# Minibinder substitutions against a Trichoderma ricin B lectin domain-containing protein

The target was a ricin B lectin domain-containing protein from Trichoderma.

Target sequence: MSFNEGTYYISTNLSNAKAIDLEASEPTGRIIEYKTHGGKNQQWRLVRITHEEFSIQSVASSTYITAPNGDDMTARGSKLAPECNSVARWKIVKASSKGETYFVHNVAYPNKVLDVSGSNQADLTPILVYAYHGGSNQQFTFKQV

Starting binder sequence: GLSEERIEELVEFFAEVFKDEADEFNEAVEILVKKYEELGFDDKLTETEYMLIAIEAFEKVRPEED

Folding the sequences together gives this model.
């Protein structure tokens, strides 16, 4: 299935599913996991930029999930235009033909994916852009709002 | 890196390989790495190229679900 545009809750694929969350709704804040509450900072607008590449935009701030450069691996919100910046574009790849989980690969760094840091399940755990290894902490579910 | 045309040839090749051998993306990535070296392809792939080929080839062979 090609991924449909729309607004989604994105959840972690660990024992205690958590929501992908823009910390404190800050436009350039960290992307974290947090207990699901459905607020606008846990709602993500997916827009197709190219056939297989999407922007992932916070409903709260209108900023985009973006891969960092440099030593910090934490994903953040950013005002960078996804049309012009591959660090703000993502390929969403289904993990199994029969499953419901997905890897979220960065277009600028295709070997890197969204990753729950250390497979931690605590609120406020940062979401990294980290080398693919296929574990459960790199798989997410998407549910339309 | 490899030409766009060569990348597409590898995508088509690995899509055929994946049809019978990979139900999961993790399996597809492992198979691509192993088969590429075993078959003695001349071109060396970067991590980016491996991943792009794996993504595109795996997406080509997914059964219709929707």
């Amino acid at each position: 299935m090609s991924f449909n545009e729309g607004t989604y809750y994105i959840s972690t694929n660990l024992s205690n599913a958590k929501a992908i969350d823009l910390e404190a709704s800050e436009p350039t804040g960290r992307i974290i996991e947090y207990k699901t509450h459905g607020g606008k900072n846990q709602q993500w607008r997916l827009v197709r930029i190219t056939h297989e590449e999407f922007s992932i935009q916070s409903v709260a701030s209108s900023t985009y999930i973006t891969a960092p450069n440099g030593d910090d691996m934490t994903a953040r919100g950013s005002k960078l235009a996804p049309e012009c910046n591959s660090v703000a574009r993502w390929k969403i790849v289904k993990a199994s033909s029969k499953g419901e989980t997905y890897f979220v690969h960065n277009v600028a760094y295709p070997n890197k994916v969204l990753d729950v840091s250390g497979s931690n399940q605590a609120d406020l755990t940062p979401i990294l852009v980290y080398a693919y290894h296929g574990g459960s902490n790199q798989q997410f579910t998407f549910k339309q709002v | 890196g490899l030409s766009e045309e060569r990348i597409e040839e590898l995508v088509e090749f690995f899509a055929e390989v994946f049809k019978d051998e990979a139900d999961e993306f993790n399996e597809a990535v492992e198979i691509l790495v192993k088969k590429y070296e075993e078959l003695g392809f001349d071109d060396k792939l970067t991590e980016t190229e491996y991943m792009l080929i794996a993504i595109e080839a795996f997406e080509k062979v997914r059964p219709e679900e929707d």

All structures and binding effects described here came from computation rather than measurement.

## Trial 1: Phe58Trp

Binder Phe58, in helix 3, only grazed target Lys94 and Ala95. With Phe58Trp in place, the binder was predicted to bind worse than the starting design, which remained the current lead. The variant could not be placed reliably on the target. The larger ring may have been hard to accommodate in this particular sequence.

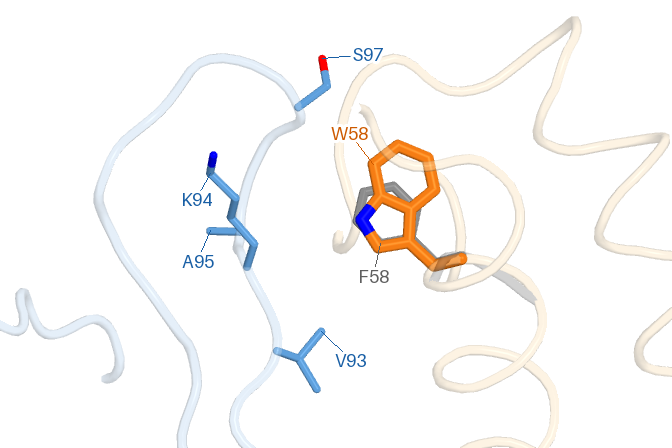
Phe58Trp laid onto the earlier design's pose, with the old side chain gray, the new one orange, and target Val93, Lys94, Ala95 and Ser97 blue. In every panel, a dashed line is a polar contact in that particular model; the discussion ignores those that don't recur across predictions.

## Trial 2: Pro63Asp

Binder Pro63, late in helix 3, had no consistent contact with the target. With Pro63Asp, the binder's predicted hold tightened, and the variant became the current lead. Asp63 lay against target Met1 and hydrogen-bonded to its backbone. These gains may have outweighed a nearby like charge, target Glu52, and the loss of the contacts that binder Arg62 and Glu65 had made with target Lys94, including a salt bridge.

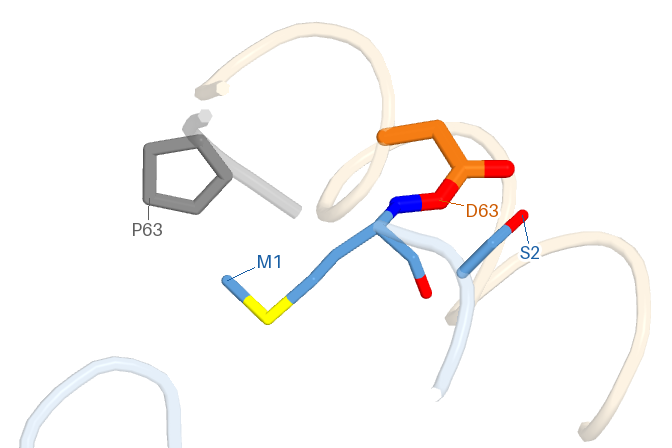
Pro63Asp near target Met1 and Ser2, with the old binder laid onto the new pose.

## Trial 3: Asn26Ala

Binder Asn26, in helix 2, hydrogen-bonded to target Tyr132 and the backbone of target Gly134. The Asn26Ala mutant was expected to bind less avidly than the current lead and was dropped. Ala26 only brushed Tyr132, and binder Val29 lost its contact with that ring. The likely cost was the amide, whose hydrogen bonds a methyl group cannot replace.

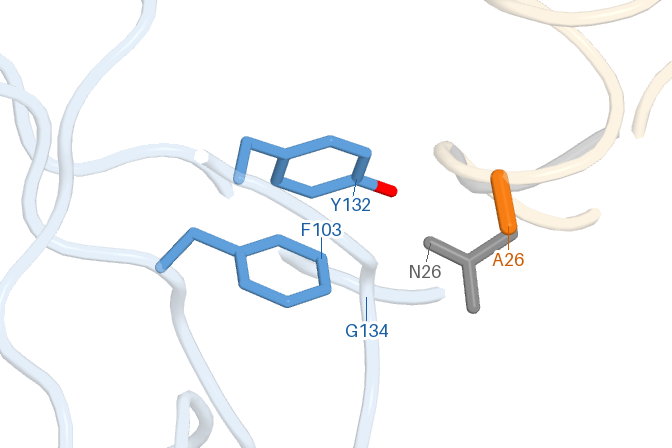
Asn26Ala with target Phe103, Tyr132 and Gly134.

## Trial 4: Thr48Leu

Binder Thr48, in helix 3, rested against Pro110 in a target loop. Thr48Leu greatly worsened computed binding and was not kept. No dependable model of the complex emerged. Leucine is bulkier than threonine and its side chain cannot form hydrogen bonds, so one inference is that this loop preferred a polar neighbor.

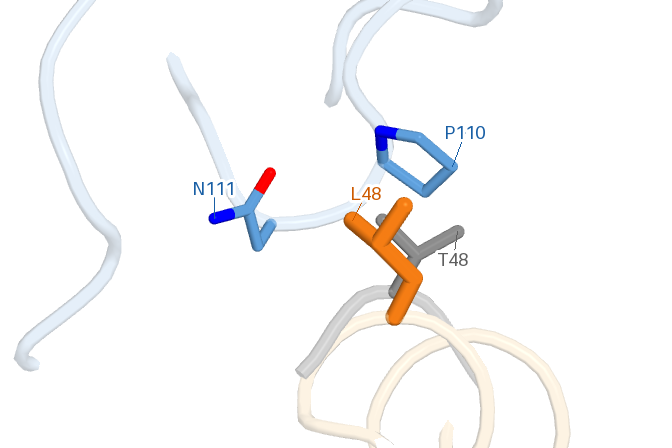
Thr48Leu beside target Pro110 and Asn111.

## Trial 5: Glu24Asp

Binder Glu24, in the loop before helix 2, lay against target Ser96. With Glu24Asp in place, predicted binding was about the same, and the current lead retained glutamate. Asp24 still touched Ser96, while binder Arg62 regained contact with target Lys94. A shorter side chain with the same charge apparently served about equally well.

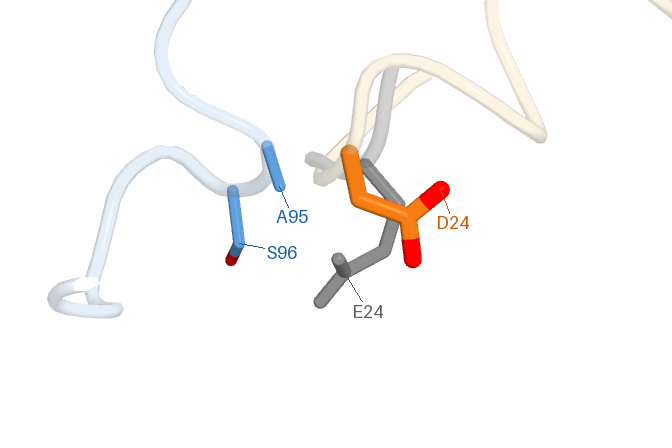
Glu24Asp with target Ala95 and Ser96.

## Trial 6: Glu59Asp

Binder Glu59, in helix 3, leaned on Val93 in a target strand. With Glu59Asp, the modelled hold on the target loosened, so Glu59 stayed. The variant's placement was uncertain. Aspartate is one methylene shorter and may have offered too little reach or nonpolar surface to meet the valine.

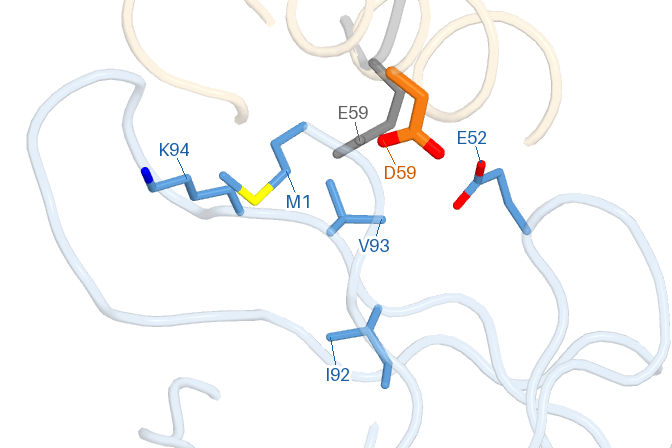
Glu59Asp among target Met1, Glu52, Ile92, Val93 and Lys94.

## Trial 7: Phe58Asp

In the current lead, binder Phe58 skimmed target Val93, Lys94 and Ala95. The Phe58Asp mutant was predicted to bind far less avidly and was set aside. Its bound arrangement was unresolved. A small, charged group may have been costly beside valine and alanine, or an aromatic ring may have been needed to support the binder's own fold.

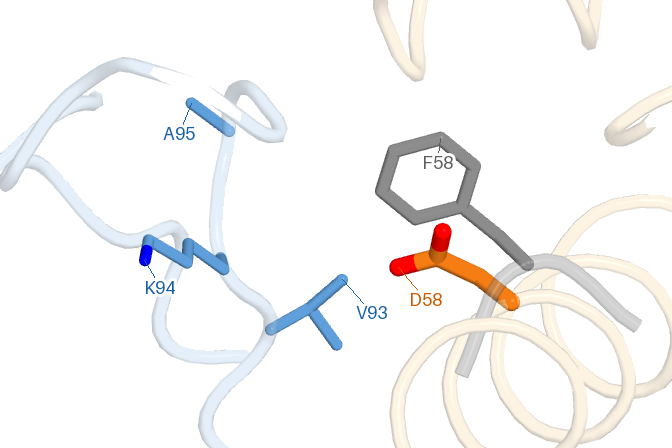
Phe58Asp laid onto the earlier design's pose, with target Val93, Lys94 and Ala95.

## Trial 8: Met51Leu

Binder Met51, in helix 3, nestled among target His105, Pro110, Asn111 and Tyr132. Met51Leu sharply worsened predicted binding, and methionine was retained. No trustworthy contacts could be assigned to Leu51. Both residues are hydrophobic, which suggests that shape mattered: a flexible, unbranched chain may fit where a branched one cannot.

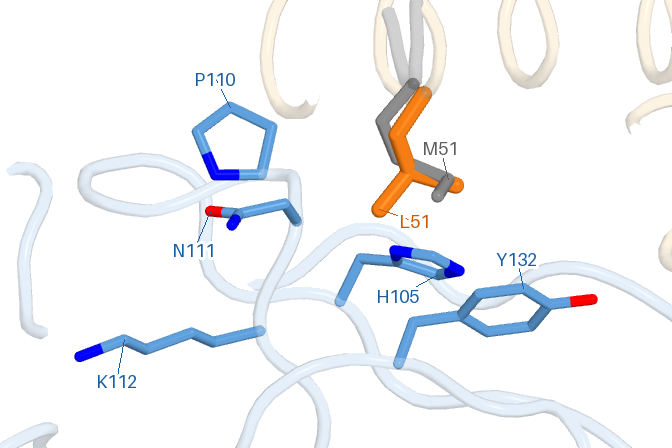
Met51Leu laid onto the earlier design's pose, with target His105, Pro110, Asn111, Lys112 and Tyr132.

## Trial 9: Phe25Ile

Binder Phe25, in helix 2, sat against target Val93, Ala95, Phe103, His105 and Tyr132, and shared a backbone hydrogen bond with Ala95. With Phe25Ile in place, the binder was computed to bind far worse, and the current lead stood. The variant had no well-defined position on the target. Isoleucine probably could not reproduce the broad, flat surface that the ring presented to this partly aromatic pocket.

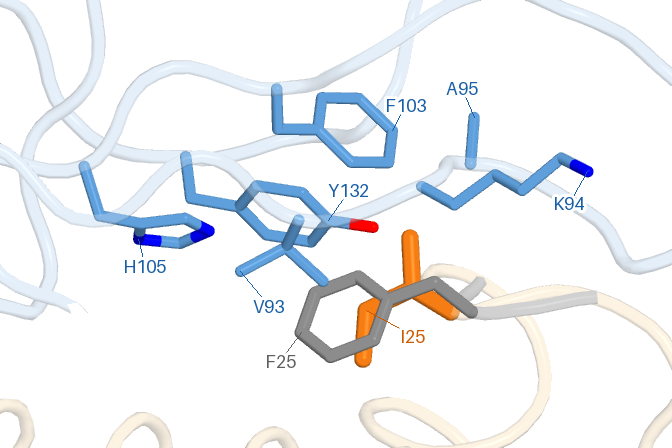
Phe25Ile with target Val93, Lys94, Ala95, Phe103, His105 and Tyr132.

## Trial 10: Glu24Leu

Binder Glu24 still touched target Ser96 from its loop. With Glu24Leu, the predicted hold loosened greatly, and the substitution was discarded. The complex could not be modelled with confidence. Since aspartate had been tolerated, the loss of polarity or negative charge seemed a likelier cause than side-chain length.

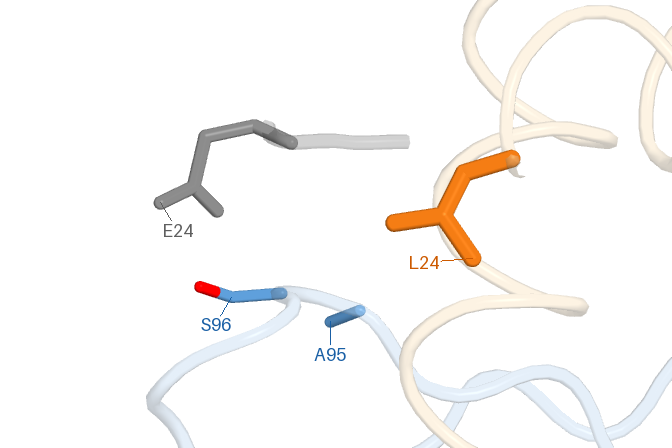
Glu24Leu laid onto the earlier design's pose, with target Ala95 and Ser96.

## Trial 11: Phe25Val

The ring of binder Phe25 occupied the pocket lined by target Val93, Ala95, Phe103, His105 and Tyr132. The Phe25Val mutant was expected to bind far less avidly than the current lead and was not carried forward. No reliable binding mode was found. Valine, branched like isoleucine but smaller still, presumably could not fill the space.

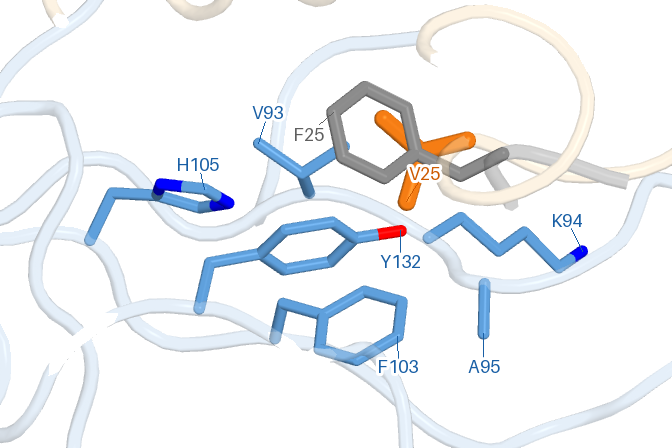
Phe25Val laid onto the earlier design's pose, with target Val93, Lys94, Ala95, Phe103, His105 and Tyr132.

## Trial 12: Thr48Asn

Binder Thr48 had target Pro110 as its only steady partner. Thr48Asn improved predicted binding and joined Pro63Asp in the current lead. Asn48 kept the Pro110 contact, reached target Tyr109 and hydrogen-bonded to the backbone of target Asn111. Binder Arg62 also met target Lys94 again. The amide probably helped by engaging the loop's backbone, which leucine's side chain could not have done.

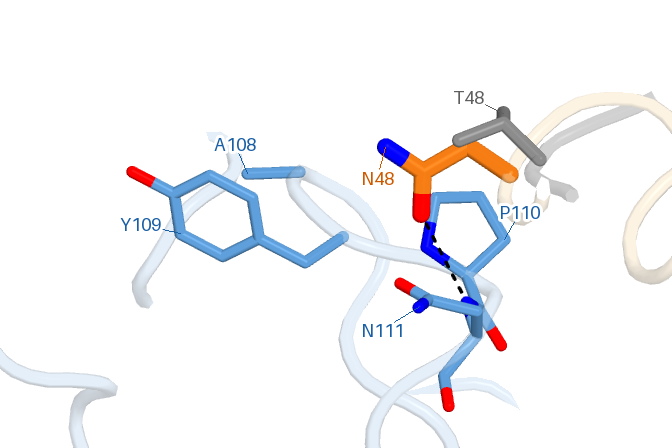
Thr48Asn beside target Ala108, Tyr109, Pro110 and Asn111.

## Trial 13: Phe58Trp

Binder Phe58, now accompanied by Asn48 and Asp63, made only glancing contact with target Val93 and Lys94. With Phe58Trp in place, the binder was predicted to bind better and became the current lead. Trp58 hydrogen-bonded to the backbone of Lys94 and lay against target Ser96. Binder Asp23 and Glu24 gained hydrogen bonds to target Ser97 and Ser96, respectively, and binder Arg62 no longer sat near the like charge of Lys94.

The indole NH, a donor that phenylalanine lacks, likely contributed. The same substitution had fared worse in trial 1, so its benefit apparently depended on Asn48, Asp63 or both.

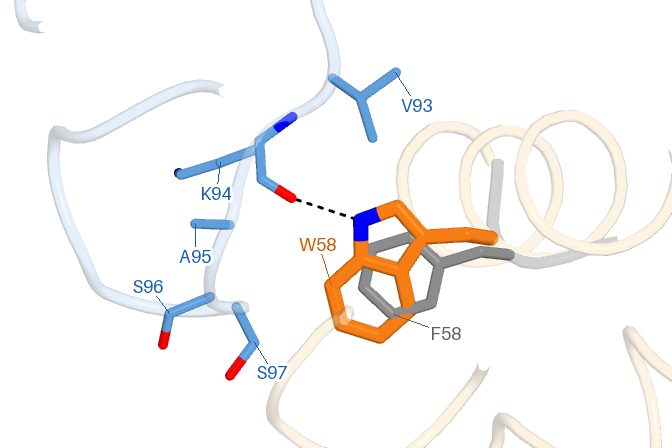
Phe58Trp with target Val93, Lys94, Ala95, Ser96 and Ser97.

## Trial 14: Met51Phe

Binder Met51 remained in contact with target His105, Pro110, Asn111 and Tyr132. With Met51Phe, the computed hold loosened, and the current lead was unchanged. Phe51 touched the same residues, but binder Phe25, Val29 and Asn48 lost contact with target His105, Tyr132 and Tyr109, respectively. The rigid ring seemed to fit only at its neighbors' expense.

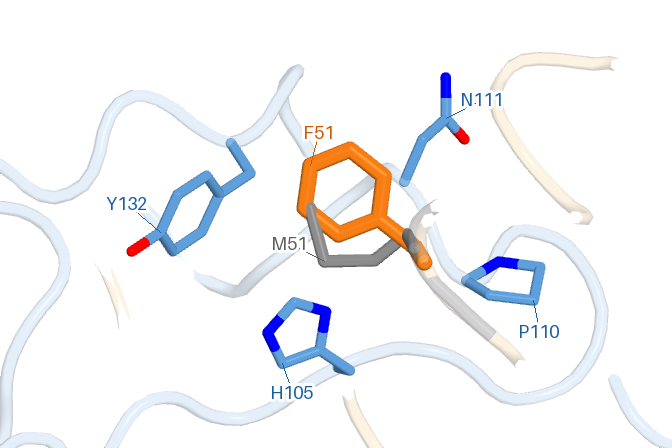
Met51Phe among target His105, Pro110, Asn111 and Tyr132.

## Trial 15: Asp63His

In the current lead, binder Asp63 lay near the like charge of target Glu52 and no longer held target Met1. The Asp63His mutant was predicted to bind less avidly, so aspartate stayed. His63 only brushed target Ser2 and Glu52. The contacts did not explain this result, since removing a repulsion would ordinarily help.

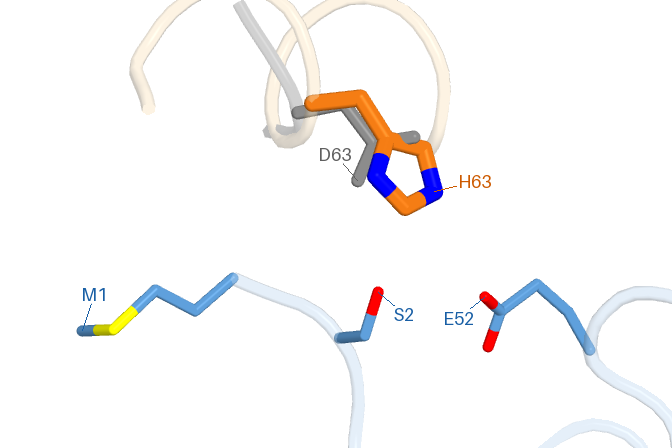
Asp63His near target Met1, Ser2 and Glu52.

## Trial 16: Asp23Arg

Binder Asp23, in the loop before helix 2, hydrogen-bonded to target Ser97 through its backbone. Asp23Arg greatly worsened modelled binding and was rejected. Arg23 preserved that bonding, but binder Glu24 lost its hydrogen bond to target Ser96, and binder Asn26 parted from target Gly134. Binder Glu56 and Glu59 also came close to target Glu52, another acid. The charge reversal may have acted indirectly, by shifting how the binder sat.

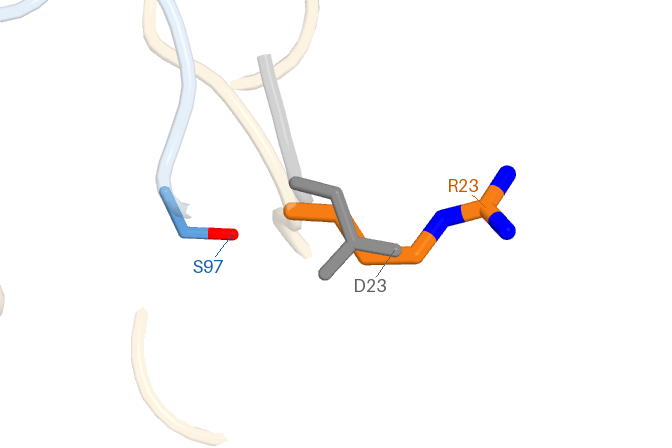
Asp23Arg beside target Ser97.

## Trial 17: Phe25Tyr

Binder Phe25 was still surrounded by target Val93, Ala95, Phe103, His105 and Tyr132. With Phe25Tyr in place, the binder was expected to bind worse, and phenylalanine was kept. Tyr25 retained those contacts and added a hydrogen bond to His105. However, binder Met51 lost contact with His105, as did binder Asn48 with target Tyr109. The hydroxyl plausibly cost more in surrounding packing than its bond returned.

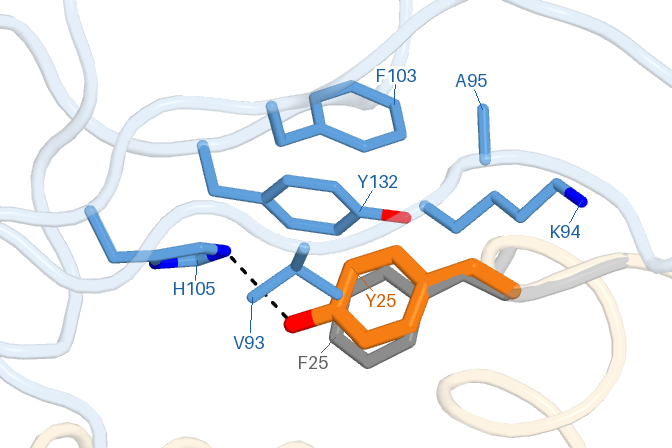
Phe25Tyr with target Val93, Lys94, Ala95, Phe103, His105 and Tyr132.

## Trial 18: Asn26Glu

Binder Asn26 bridged target Tyr132 and the Gly134 backbone through hydrogen bonds. With Asn26Glu, the predicted hold loosened, and the substitution was not adopted. Glu26 merely grazed target Tyr132, His133 and Gly134, and binder Val29 again lost Tyr132. Taken with the alanine result, this suggested a need for a compact amide, since glutamate is longer and its carboxylate cannot donate a hydrogen bond.

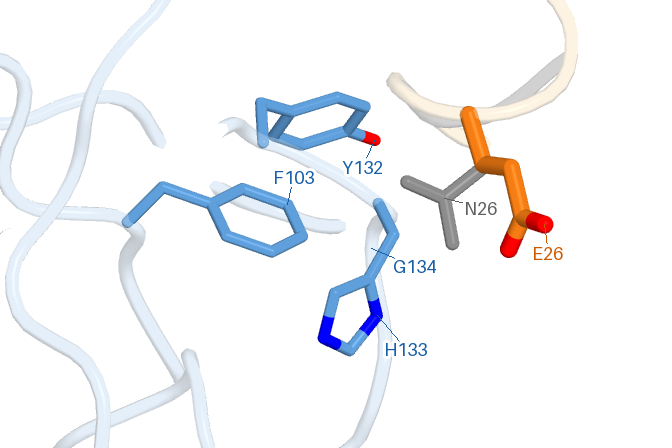
Asn26Glu with target Phe103, Tyr132, His133 and Gly134.

## The final design: Thr48Asn, Phe58Trp and Pro63Asp

The best design overall came from trial 13 and was predicted to bind far better than the starting design, with a confidently modelled interface.

Final binder sequence: GLSEERIEELVEFFAEVFKDEADEFNEAVEILVKKYEELGFDDKLTENEYMLIAIEAWEKVRDEED

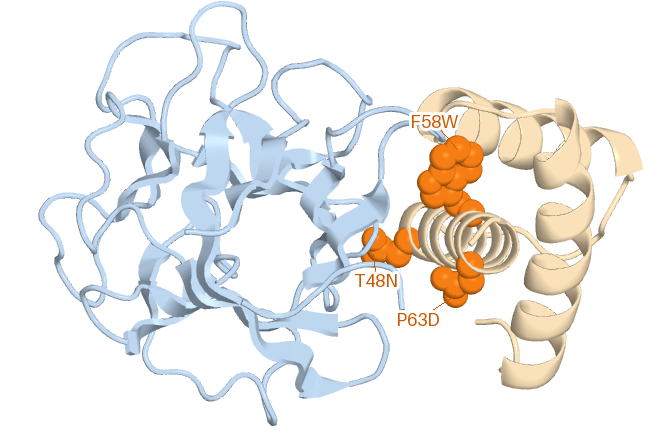
The whole final complex, with the target pale blue, the binder pale orange and the side chains that differ from the start as orange spheres.

## What the predictions favored

The predictions favored a closely fitted hydrophobic center, with binder Phe25 and Met51 sharing target His105 and Tyr132. Position 25 did best with a plain aromatic ring: tyrosine was worse, and isoleucine and valine far worse. Position 51 preferred flexible methionine to phenylalanine and especially to leucine. Binder Val29, Glu47 and Ile55 also touched the target, and Glu56 formed a salt bridge with target Lys91, but none of these was varied.

Around that center, the models favored side chains that hydrogen-bonded to the target's backbone: binder Asn26 to Gly134, Asn48 to Asn111, and Trp58 to Lys94, the last helping only in the design that already carried Asn48 and Asp63. Acidic residues were preferred at binder positions 23, 24, 59 and 63. Either acid served at 24 when compared, glutamate was better at 59, and the advantage of aspartate at 63 remained partly unexplained.

The predictions argued most strongly against branched aliphatic residues in the center, leucine at 24 or 48, arginine at 23 and aspartate at 58. They also cautioned against judging a substitution by its own contacts alone, because Arg23, Tyr25 and Phe51 each kept theirs while other binder residues lost contact with the target.